The target is coenzyme PQQ synthesis protein D (PqqD) from Synechococcales, or possibly one domain of it. The binding site combines a stretch of beta strand with neighboring helices, and the binder is a 119-residue nanobody whose CDR2 region lies along that strand. The structures here are modeled, not measured, so every effect on binding is a prediction.

Target sequence: MSFQRLMTSSTKRFKQHHHAVCTELDGEVALFQSKTCDYLVLNETGSAIWKVLKAQPTLPEICKHLQDEYEVAPDECKLSVEAWLEAALEKNVIVVVDD

Starting nanobody: QVQLVESGGGLVQPGGSLRLSCAASGSQDRILEIGWYRQAPGEQRESVASMITLDMLYYADSVKGRFTISRDNAKNTVALQMNSLKPEDTAVYYCHARQLVEEETVDYWGQGTQVTVSS

Modelled complex:
């Protein structure tokens, strides 16, 4: 399936799934999806994205946050964040905000 | 194009350990995900563990706490350390990678390595 759907949907907002339980494990954030029992471990950058999701940001807003905190080229940031969001949607730990 | 070669499968007793390795070669820029799937006879292929961009690690519930996915950048390999193995872990294990090529994702699969847990 084409990767382009997320790249062209700059106005969609994302939020944490209410069934995704968050905990810290040895300095890493772990997510447990209580319905699917899937388990994810996030590094520092993924944890930063996770926390920003409380503000229900768009993809550009997430990328701006990461670029402000890290030395990342804009194209690399967008690509990495898109893949992260796609995987997080697939694992049911985030959802698109209804509008 | 990406080529994936698995190694490390075999026969082991319950409670034992195995370490699978996946060597990736070819054009590897923009690998979005690399990891392990398994398929037991008569069952659907299922995701076991994956390393996703920004080092997000995924583990299936059935293996969490027992399996660990890791990367060896010096050898350009991804490993699956399997501890506390159970008979239900018996399956063919496949390395899988997803790469972004010209705005499209492409999936690659290894040929598989057999893991048998039996006493």
């Amino acid at each position: 399936m084409s990767f382009q759907r997320l790249m062209t949907s700059s106005t969609k907002r994302f939020k944490q799934h209410h069934h995704a339980v968050c905990t810290e494990l040895d300095g890493e954030v772990a997510l447990f999806q209580s319905k699917t029992c899937d388990y994810l471990v996030l590094n520092e950058t993924g944890s930063a994205i996770w926390k920003v999701l409380k503000a229900q940001p768009t993809l550009p807003e997430i990328c701006k946050h990461l670029q402000d905190e890290y030395e990342v080229a804009p194209d690399e940031c967008k690509l990495s964040v898109e893949a992260w969001l796609e995987a997080a949607l697939e694992k049911n730990v985030i959802v698109v905000v209804d509008d | 194009q990406v080529q994936l070669v698995e190694s490390g499968g075999g026969l082991v007793q319950p409670g034992g350990s195995l370490r699978l390795s996946c060597a990736a070669s070819g054009s590897q820029d923009r690998i979005l995900e690399i990891g392990w799937y398994r398929q037991a006879p008569g069952e659907q292929r299922e995701s076991v563990a994956s390393m996703i961009t920004l080092d997000m690690l995924y583990y299936a519930d059935s293996v969490k706490g027992r399996f660990t996915i890791s990367r060896d950048n010096a050898k350009n390999t991804v490993a699956l350390q399997m501890n506390s193995l159970k008979p239900e872990d018996t399956a063919v294990y496949y390395c899988h990678a997803r790469q972004l090529v010209e705005e499209e994702t492409v999936d690659y699969w290894g040929q598989g390595t057999q893991v048998t847990v039996s006493s």

Numbering runs sequentially along each chain and follows no antibody scheme. Changes are always in the nanobody, and each design is built on and compared with the current lead, initially the starting sequence.

## Design 1: Tyr59Arg/Leu100Ile

Tyr59, in CDR2, packs against target Tyr39, and their backbones share a hydrogen bond. Leu100, in CDR3, touches target Phe3 and Leu79. Changing both is predicted to be very damaging, and no reliable binding pose emerges. Losing the aromatic ring may weaken the strand contact, but either change could be responsible.

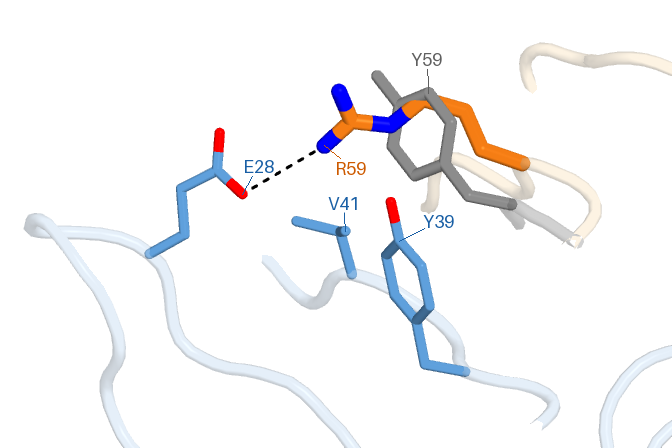
Tyr59Arg near target Glu28, Tyr39 and Val41, with the old side chain gray, the new one orange and target residues blue. In every panel, a dashed line is a polar contact in that particular model; the text goes by what most predictions agree on, which may be fewer bonds.

## Design 2: Arg30Asn

Arg30, in CDR1, rests against target Leu79. With asparagine here, computed binding is essentially unchanged, and the lead stays. The shorter side chain only grazes Leu79, which suggests that this contact contributes little.

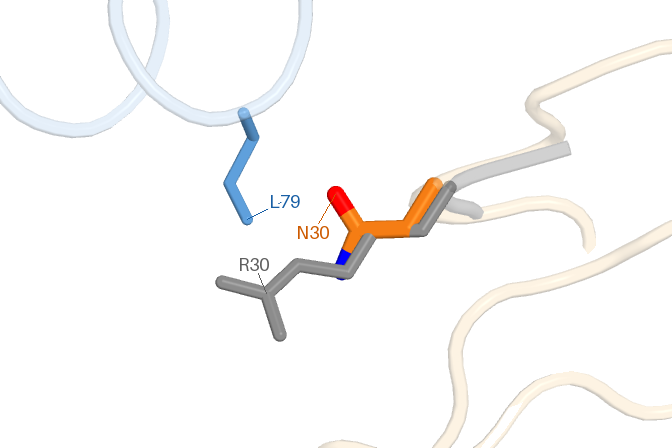
Arg30Asn beside target Leu79.

## Design 3: Asp55Leu/Tyr58Arg

In CDR2, Asp55 touches target Asn43, while Tyr58 hydrogen-bonds to target Asp38 and packs against both it and Lys91. This design ranks far worse, and the model cannot place it with confidence. Arginine could in principle pair with Asp38, but it also brings positive charge toward Lys91. Its effect cannot be separated from the leucine's here.

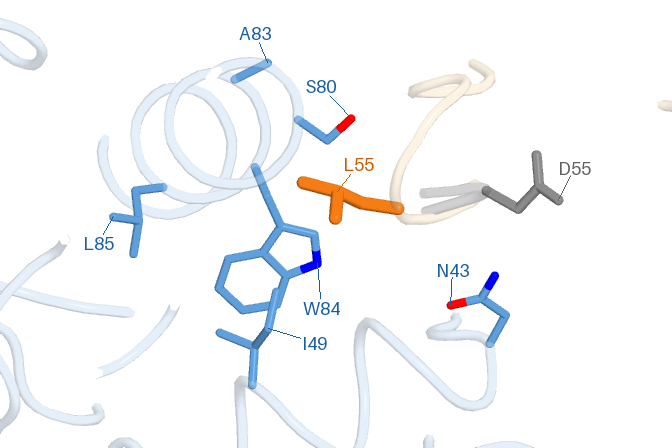
Asp55Leu overlaid on the lead's pose, near target Asn43, Ile49, Ser80 and Trp84.

## Design 4: Ile52Val/Tyr58Asp

Ile52, in CDR2, contacts target Ala87 on a helix, and Tyr58 spans target Asp38 and Lys91. Predicted affinity is much lower with these changes, and the pose is uncertain. Valine shortens a hydrophobic contact, while aspartate replaces a ring with a negative charge near Asp38. Both are plausible costs.

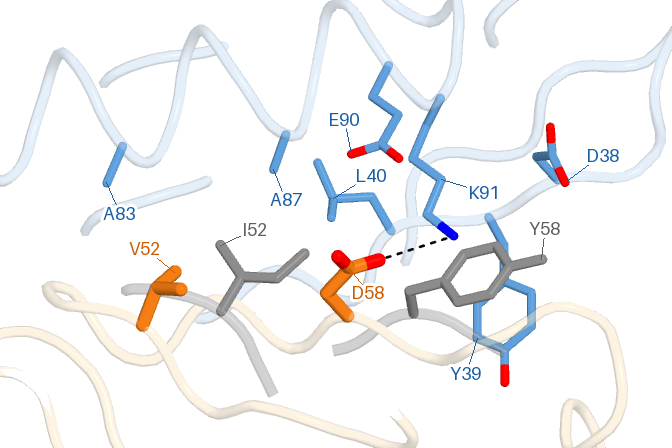
Ile52Val/Tyr58Asp with target Asp38, Leu40, Ala87 and Lys91.

## Design 5: Tyr58Leu

Now Tyr58 changes alone, giving up the side chain that meets target Asp38 and Lys91. By the model, the nanobody is far less likely to bind, and it finds no dependable pose. Hydrophobicity alone seems insufficient, since leucine offers neither tyrosine's flat ring nor its hydroxyl.

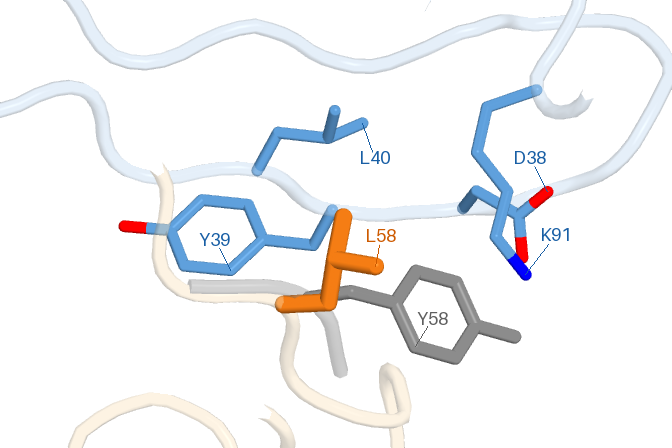
Tyr58Leu among target Asp38, Tyr39, Leu40 and Lys91.

## Design 6: Thr53Leu/Asp55Gln

Thr53, in CDR2, sits against the target helix at Ser80 and Ala83, and Asp55 touches target Asn43. Computed binding goes down sharply, leaving no trustworthy pose. Both replacements are larger and may crowd the loop, and leucine also removes a polar group beside Ser80.

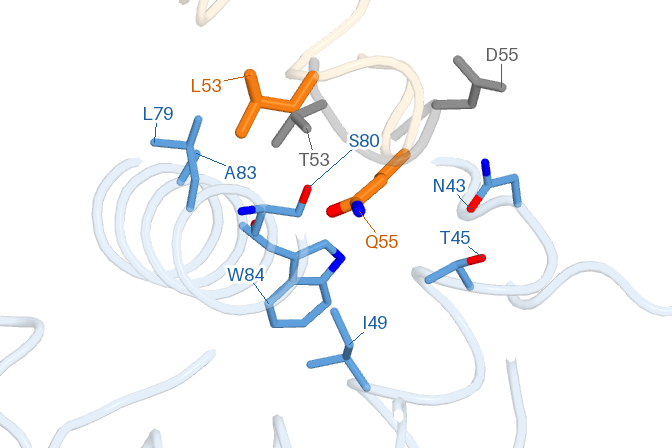
Thr53Leu/Asp55Gln near target Asn43, Ser80, Ala83 and Trp84.

## Design 7: Thr53Gly

Glycine removes the side chain with which Thr53 contacts target Ser80 and Ala83. The design ranks worse, and its placement is uncertain. The lost packing and a more flexible backbone could both contribute.

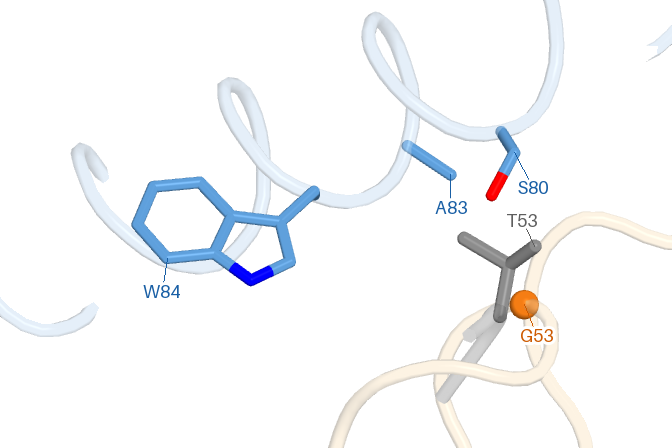
Thr53Gly facing target Ser80, Ala83 and Trp84.

## Design 8: Asp55Gly

Here glycine replaces Asp55, which packs against target Asn43. The change is predicted to be advantageous, and this becomes the current lead. Gly55 forms a backbone-to-backbone hydrogen bond with Asn43, and neighboring Leu54 gains contact with target Ile49. Removing the aspartate probably lets the loop settle closer to the target.

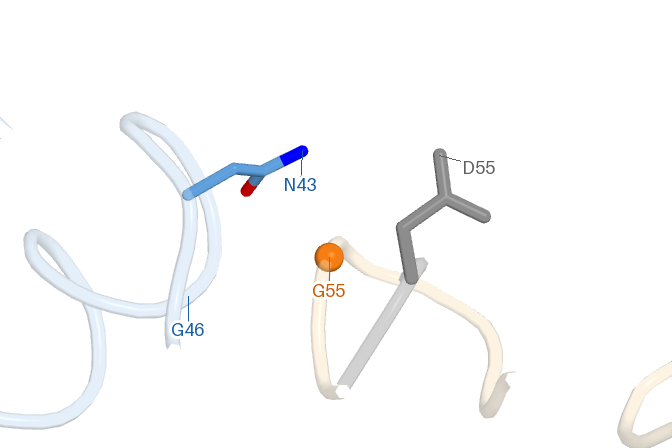
Asp55Gly beside target Asn43 and Gly46.

## Design 9: Tyr59Phe

This change removes only the hydroxyl from Tyr59, which pairs with and packs against target Tyr39. It is predicted to be tolerated, with no clear gain, and is not carried forward. Phe59 keeps both interactions, and framework residue Asp61 adds a hydrogen bond involving the backbone with target Asp38. The hydroxyl appears dispensable.

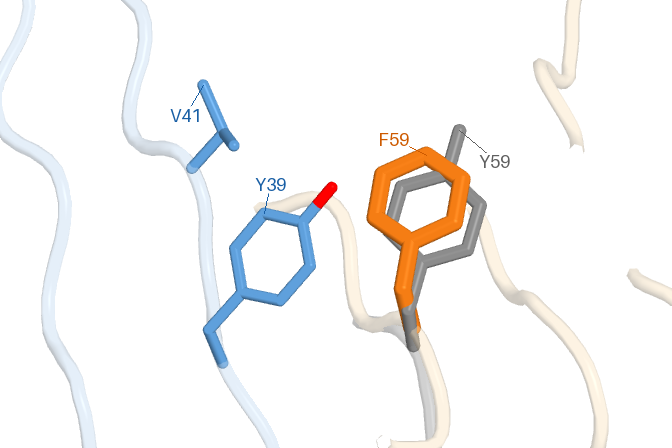
Tyr59Phe with target Tyr39 and Val41.

## Design 10: Leu32Ile/Gly55Asn

Leu32, in CDR1, touches target Ala83, and Gly55 makes the backbone bond to target Asn43. The pair ranks far worse. Ile32 still reaches Ala83, as does Thr53, but Asn55 merely packs against Asn43. Leu54 also loses its backbone bond to target Gly46 and its contacts with target Thr45 and Val81. Asparagine, shaped much like the original aspartate, may unseat the loop, although the isoleucine could share the blame.

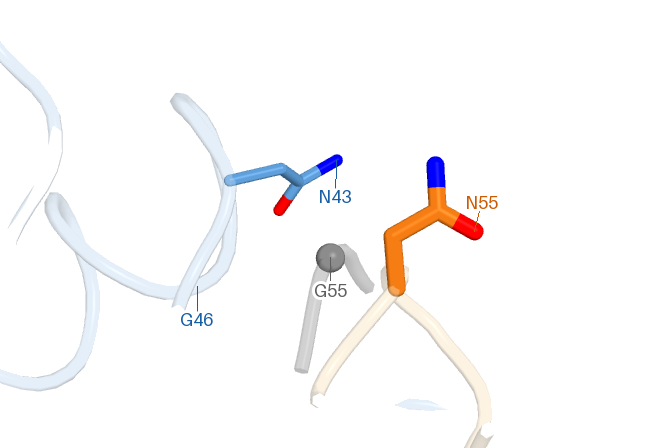
Gly55Asn next to target Asn43 and Gly46.

## Design 11: Thr53Phe

In the current lead, Thr53 packs against target Ser80. Predicted affinity is far lower with phenylalanine, and no convincing pose is found. A rigid, nonpolar ring is probably a poor match for this spot against the helix and its serine.

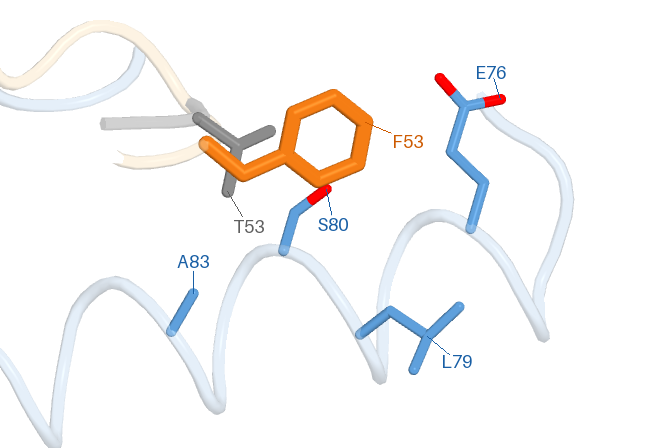
Thr53Phe near target Glu76, Leu79, Ser80 and Ala83.

## Design 12: Ile52Val/Met56Phe

Ile52 touches target Ala87, while Met56, also in CDR2, nestles among target Leu40, Leu42, Trp84, Ala87 and Ala88. Together the changes are predicted to be severely damaging, and the model settles on no clear pose. Flexible methionine may fit this hydrophobic pocket between strand and helix where a ring cannot, but the valine's share is unknown.

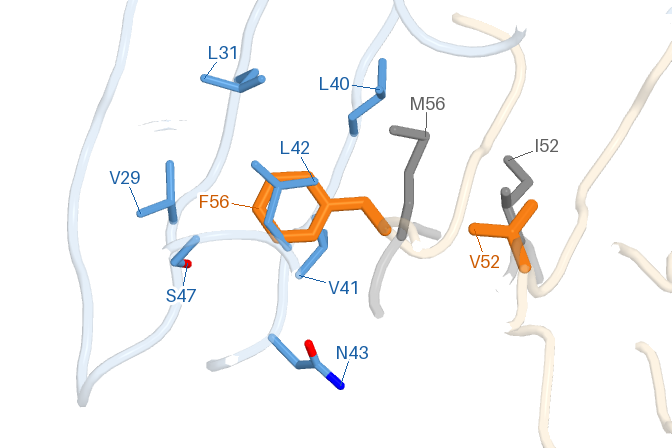
Ile52Val/Met56Phe overlaid on the lead's pose, near target Leu31, Leu40, Val41 and Leu42.

## Design 13: Glu33Arg/Leu57Met

Glu33, in CDR1, has no steady contact, though in the starting model it lies near the like-charged target Glu90. Leu57, in CDR2, pairs its backbone with target Val41. Computed binding goes up, and both changes enter the lead. Arg33 forms a salt bridge with Glu90, while Met57 keeps the backbone bond and adds packing against Val41. Charge complementarity and closer packing may both help.

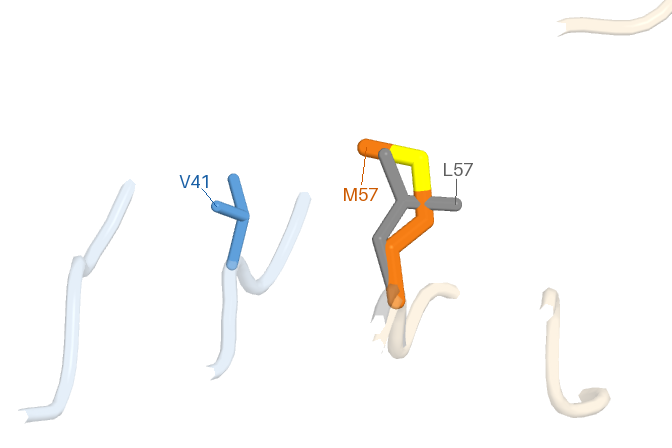
Leu57Met beside target Val41.

## Design 14: Tyr59Phe

Tyr59 still packs and pairs with target Tyr39, and phenylalanine is now tried in the updated lead. This time the design is more likely to bind, by the model, and it takes over as lead. Phe59 retains the Tyr39 interactions and also touches target Val41. Nearby Met57 may favor a less polar neighbor, a reminder that a change's effect can depend on its background.

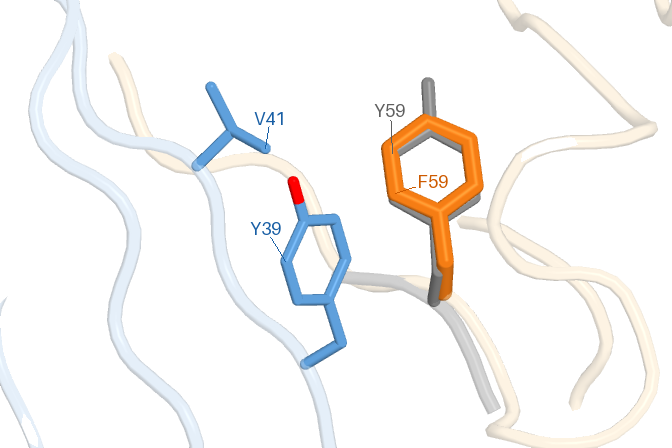
Tyr59Phe alongside target Tyr39 and Val41.

## Design 15: Tyr58Lys

Tyr58 hydrogen-bonds to target Asp38 and packs against Asp38, Leu40 and Lys91. With lysine, the design ranks far worse and lacks a credible pose. Any attraction to Asp38 apparently fails to make up for losing the ring and placing a positive charge near Lys91.

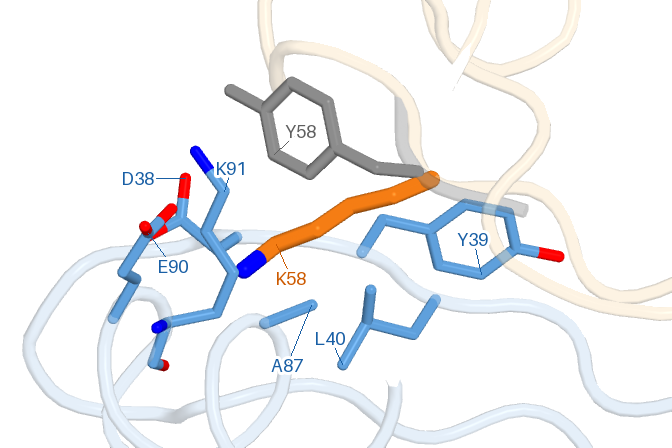
Tyr58Lys overlaid on the lead's pose, among target Asp38, Leu40, Glu90 and Lys91.

## Design 16: Thr53Glu/Gly55Thr

Thr53 rests on target Ser80, and Gly55 is bonded through its backbone to target Asn43. Predicted affinity is higher with the pair, which is carried forward. Glu53 hydrogen-bonds to Ser80 and packs against it and target Ala83, which Ile52 now also touches. Thr55 keeps the Asn43 bond and adds packing on target Thr45 and Gly46. Leu54 loses its contacts with target Thr45, Gly46 and Ile49 but gains a hydrogen bond to Asn43.

The loop seems to reseat, so position 55 can evidently hold a compact side chain while keeping its backbone bond. Neither change can be credited alone.

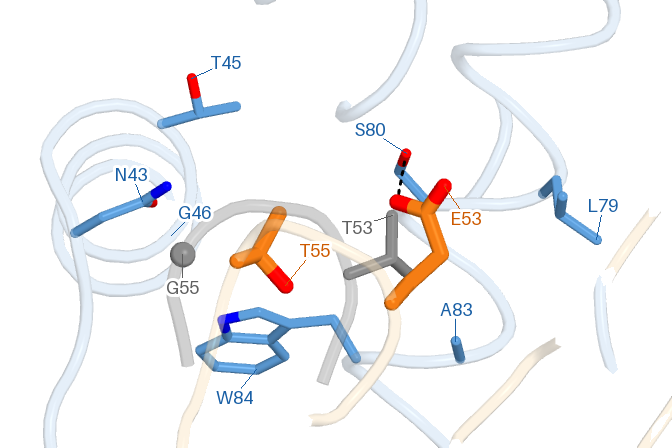
Thr53Glu/Gly55Thr with target Asn43, Thr45, Gly46, Ser80 and Ala83.

## Design 17: Thr55Leu/Leu100Val

Thr55 fits against target Asn43, Thr45 and Gly46, whereas Leu100 now only brushes target Leu79 and Glu82. Computed binding falls steeply, with no reliable pose. Because position 100 makes so little contact, crowding by Leu55 is the likelier cause, though it is not tested alone.

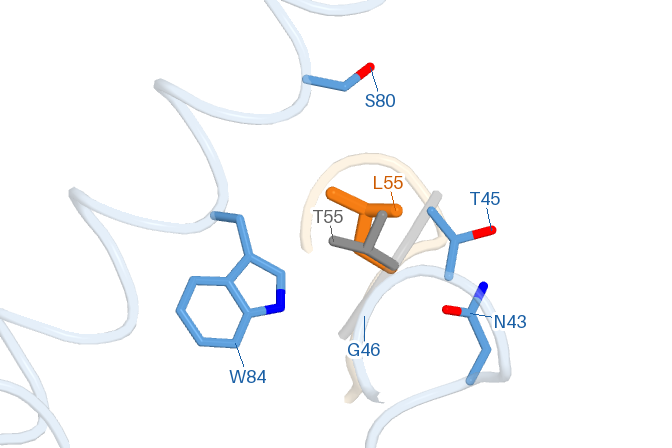
Thr55Leu near target Asn43, Thr45, Gly46 and Trp84.

## Design 18: Tyr58Arg

Arginine is now the sole change, replacing the tyrosine that contacts target Asp38, Leu40 and Lys91. It is predicted to be highly damaging, and the model cannot confidently dock the nanobody. Although arginine has a flat end and can donate hydrogen bonds, this spot seems to need a neutral ring as well.

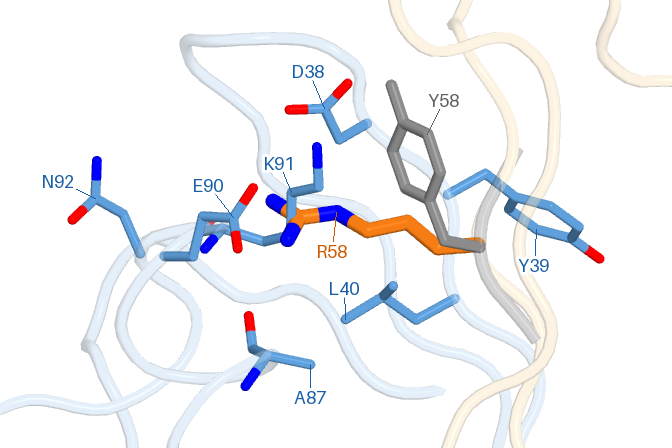
Tyr58Arg overlaid on the lead's pose, among target Asp38, Leu40, Glu90 and Lys91.

## Design 19: Arg33Leu

In the current lead, Arg33 forms salt bridges with target Glu86 and Glu90. Substituting leucine makes the nanobody much less likely to bind, by the model. Leu33 has no lasting contact with the target, which suggests that reaching this acidic patch with a positive charge matters in itself.

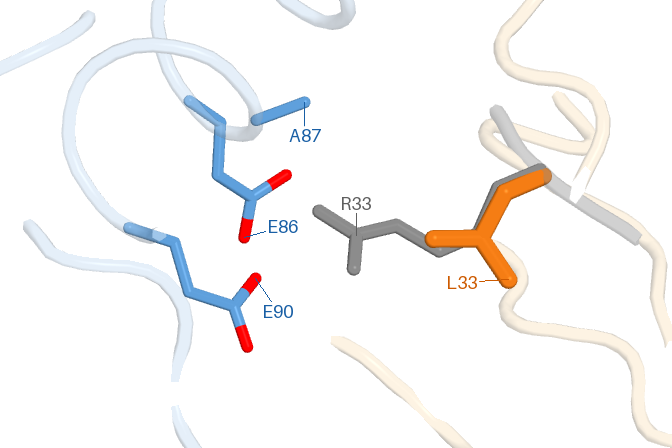
Arg33Leu facing target Glu86, Ala87 and Glu90.

## The resulting nanobody

The best overall is Design 16, which carries Glu33Arg/Thr53Glu/Asp55Thr/Leu57Met/Tyr59Phe relative to the start. It ranks far better than the starting nanobody, and its interface is predicted with confidence.

Final sequence: QVQLVESGGGLVQPGGSLRLSCAASGSQDRILRIGWYRQAPGEQRESVASMIELTMMYFADSVKGRFTISRDNAKNTVALQMNSLKPEDTAVYYCHARQLVEEETVDYWGQGTQVTVSS

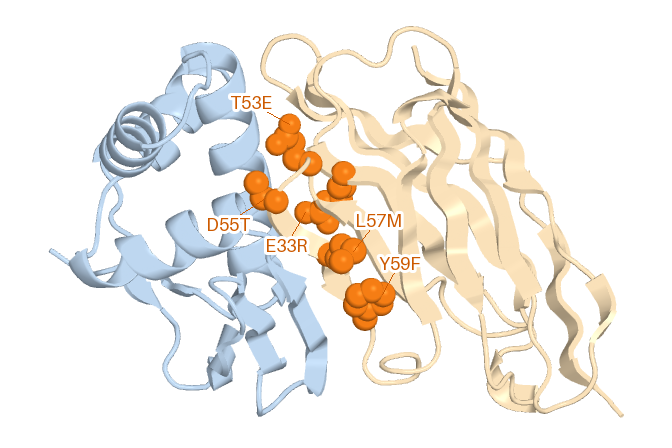
The final complex, with the target pale blue, the nanobody pale orange and the side chains that differ from the start as orange spheres.

## What this target wants from a binder

The predictions favor a CDR2 that pairs with the target's strand, with backbone hydrogen bonds from nanobody positions 59, 57 and 55 to target Tyr39, Val41 and Asn43. Tyrosine at 58, reaching target Asp38, Leu40 and Lys91, has the strongest support: leucine, lysine and arginine are each predicted to be very damaging alone. Position 59 suits an aromatic ring, with phenylalanine preferred in the later background. Position 55 suits glycine or, alongside Glu53, threonine, provided the backbone still meets Asn43.

Against the helix, the models favor a polar side chain at 53 facing target Ser80, and arginine at 33 for target Glu86 and Glu90. Nanobody Arg98 also pairs with Glu86 in the final model, whereas position 30 appears forgiving. Met56 sits in the hydrophobic pocket of target Leu40, Leu42 and Trp84, flanked by Ile52 and Met57. All three are sensible to keep, though none is tested alone.

The predictions argue against replacing Tyr58, removing the positive charge at 33, or putting glycine or a large nonpolar residue at 53. Leucine, glutamine and asparagine at 55, valine at 52, phenylalanine at 56 and arginine at 59 also look risky, although that evidence comes only from paired changes.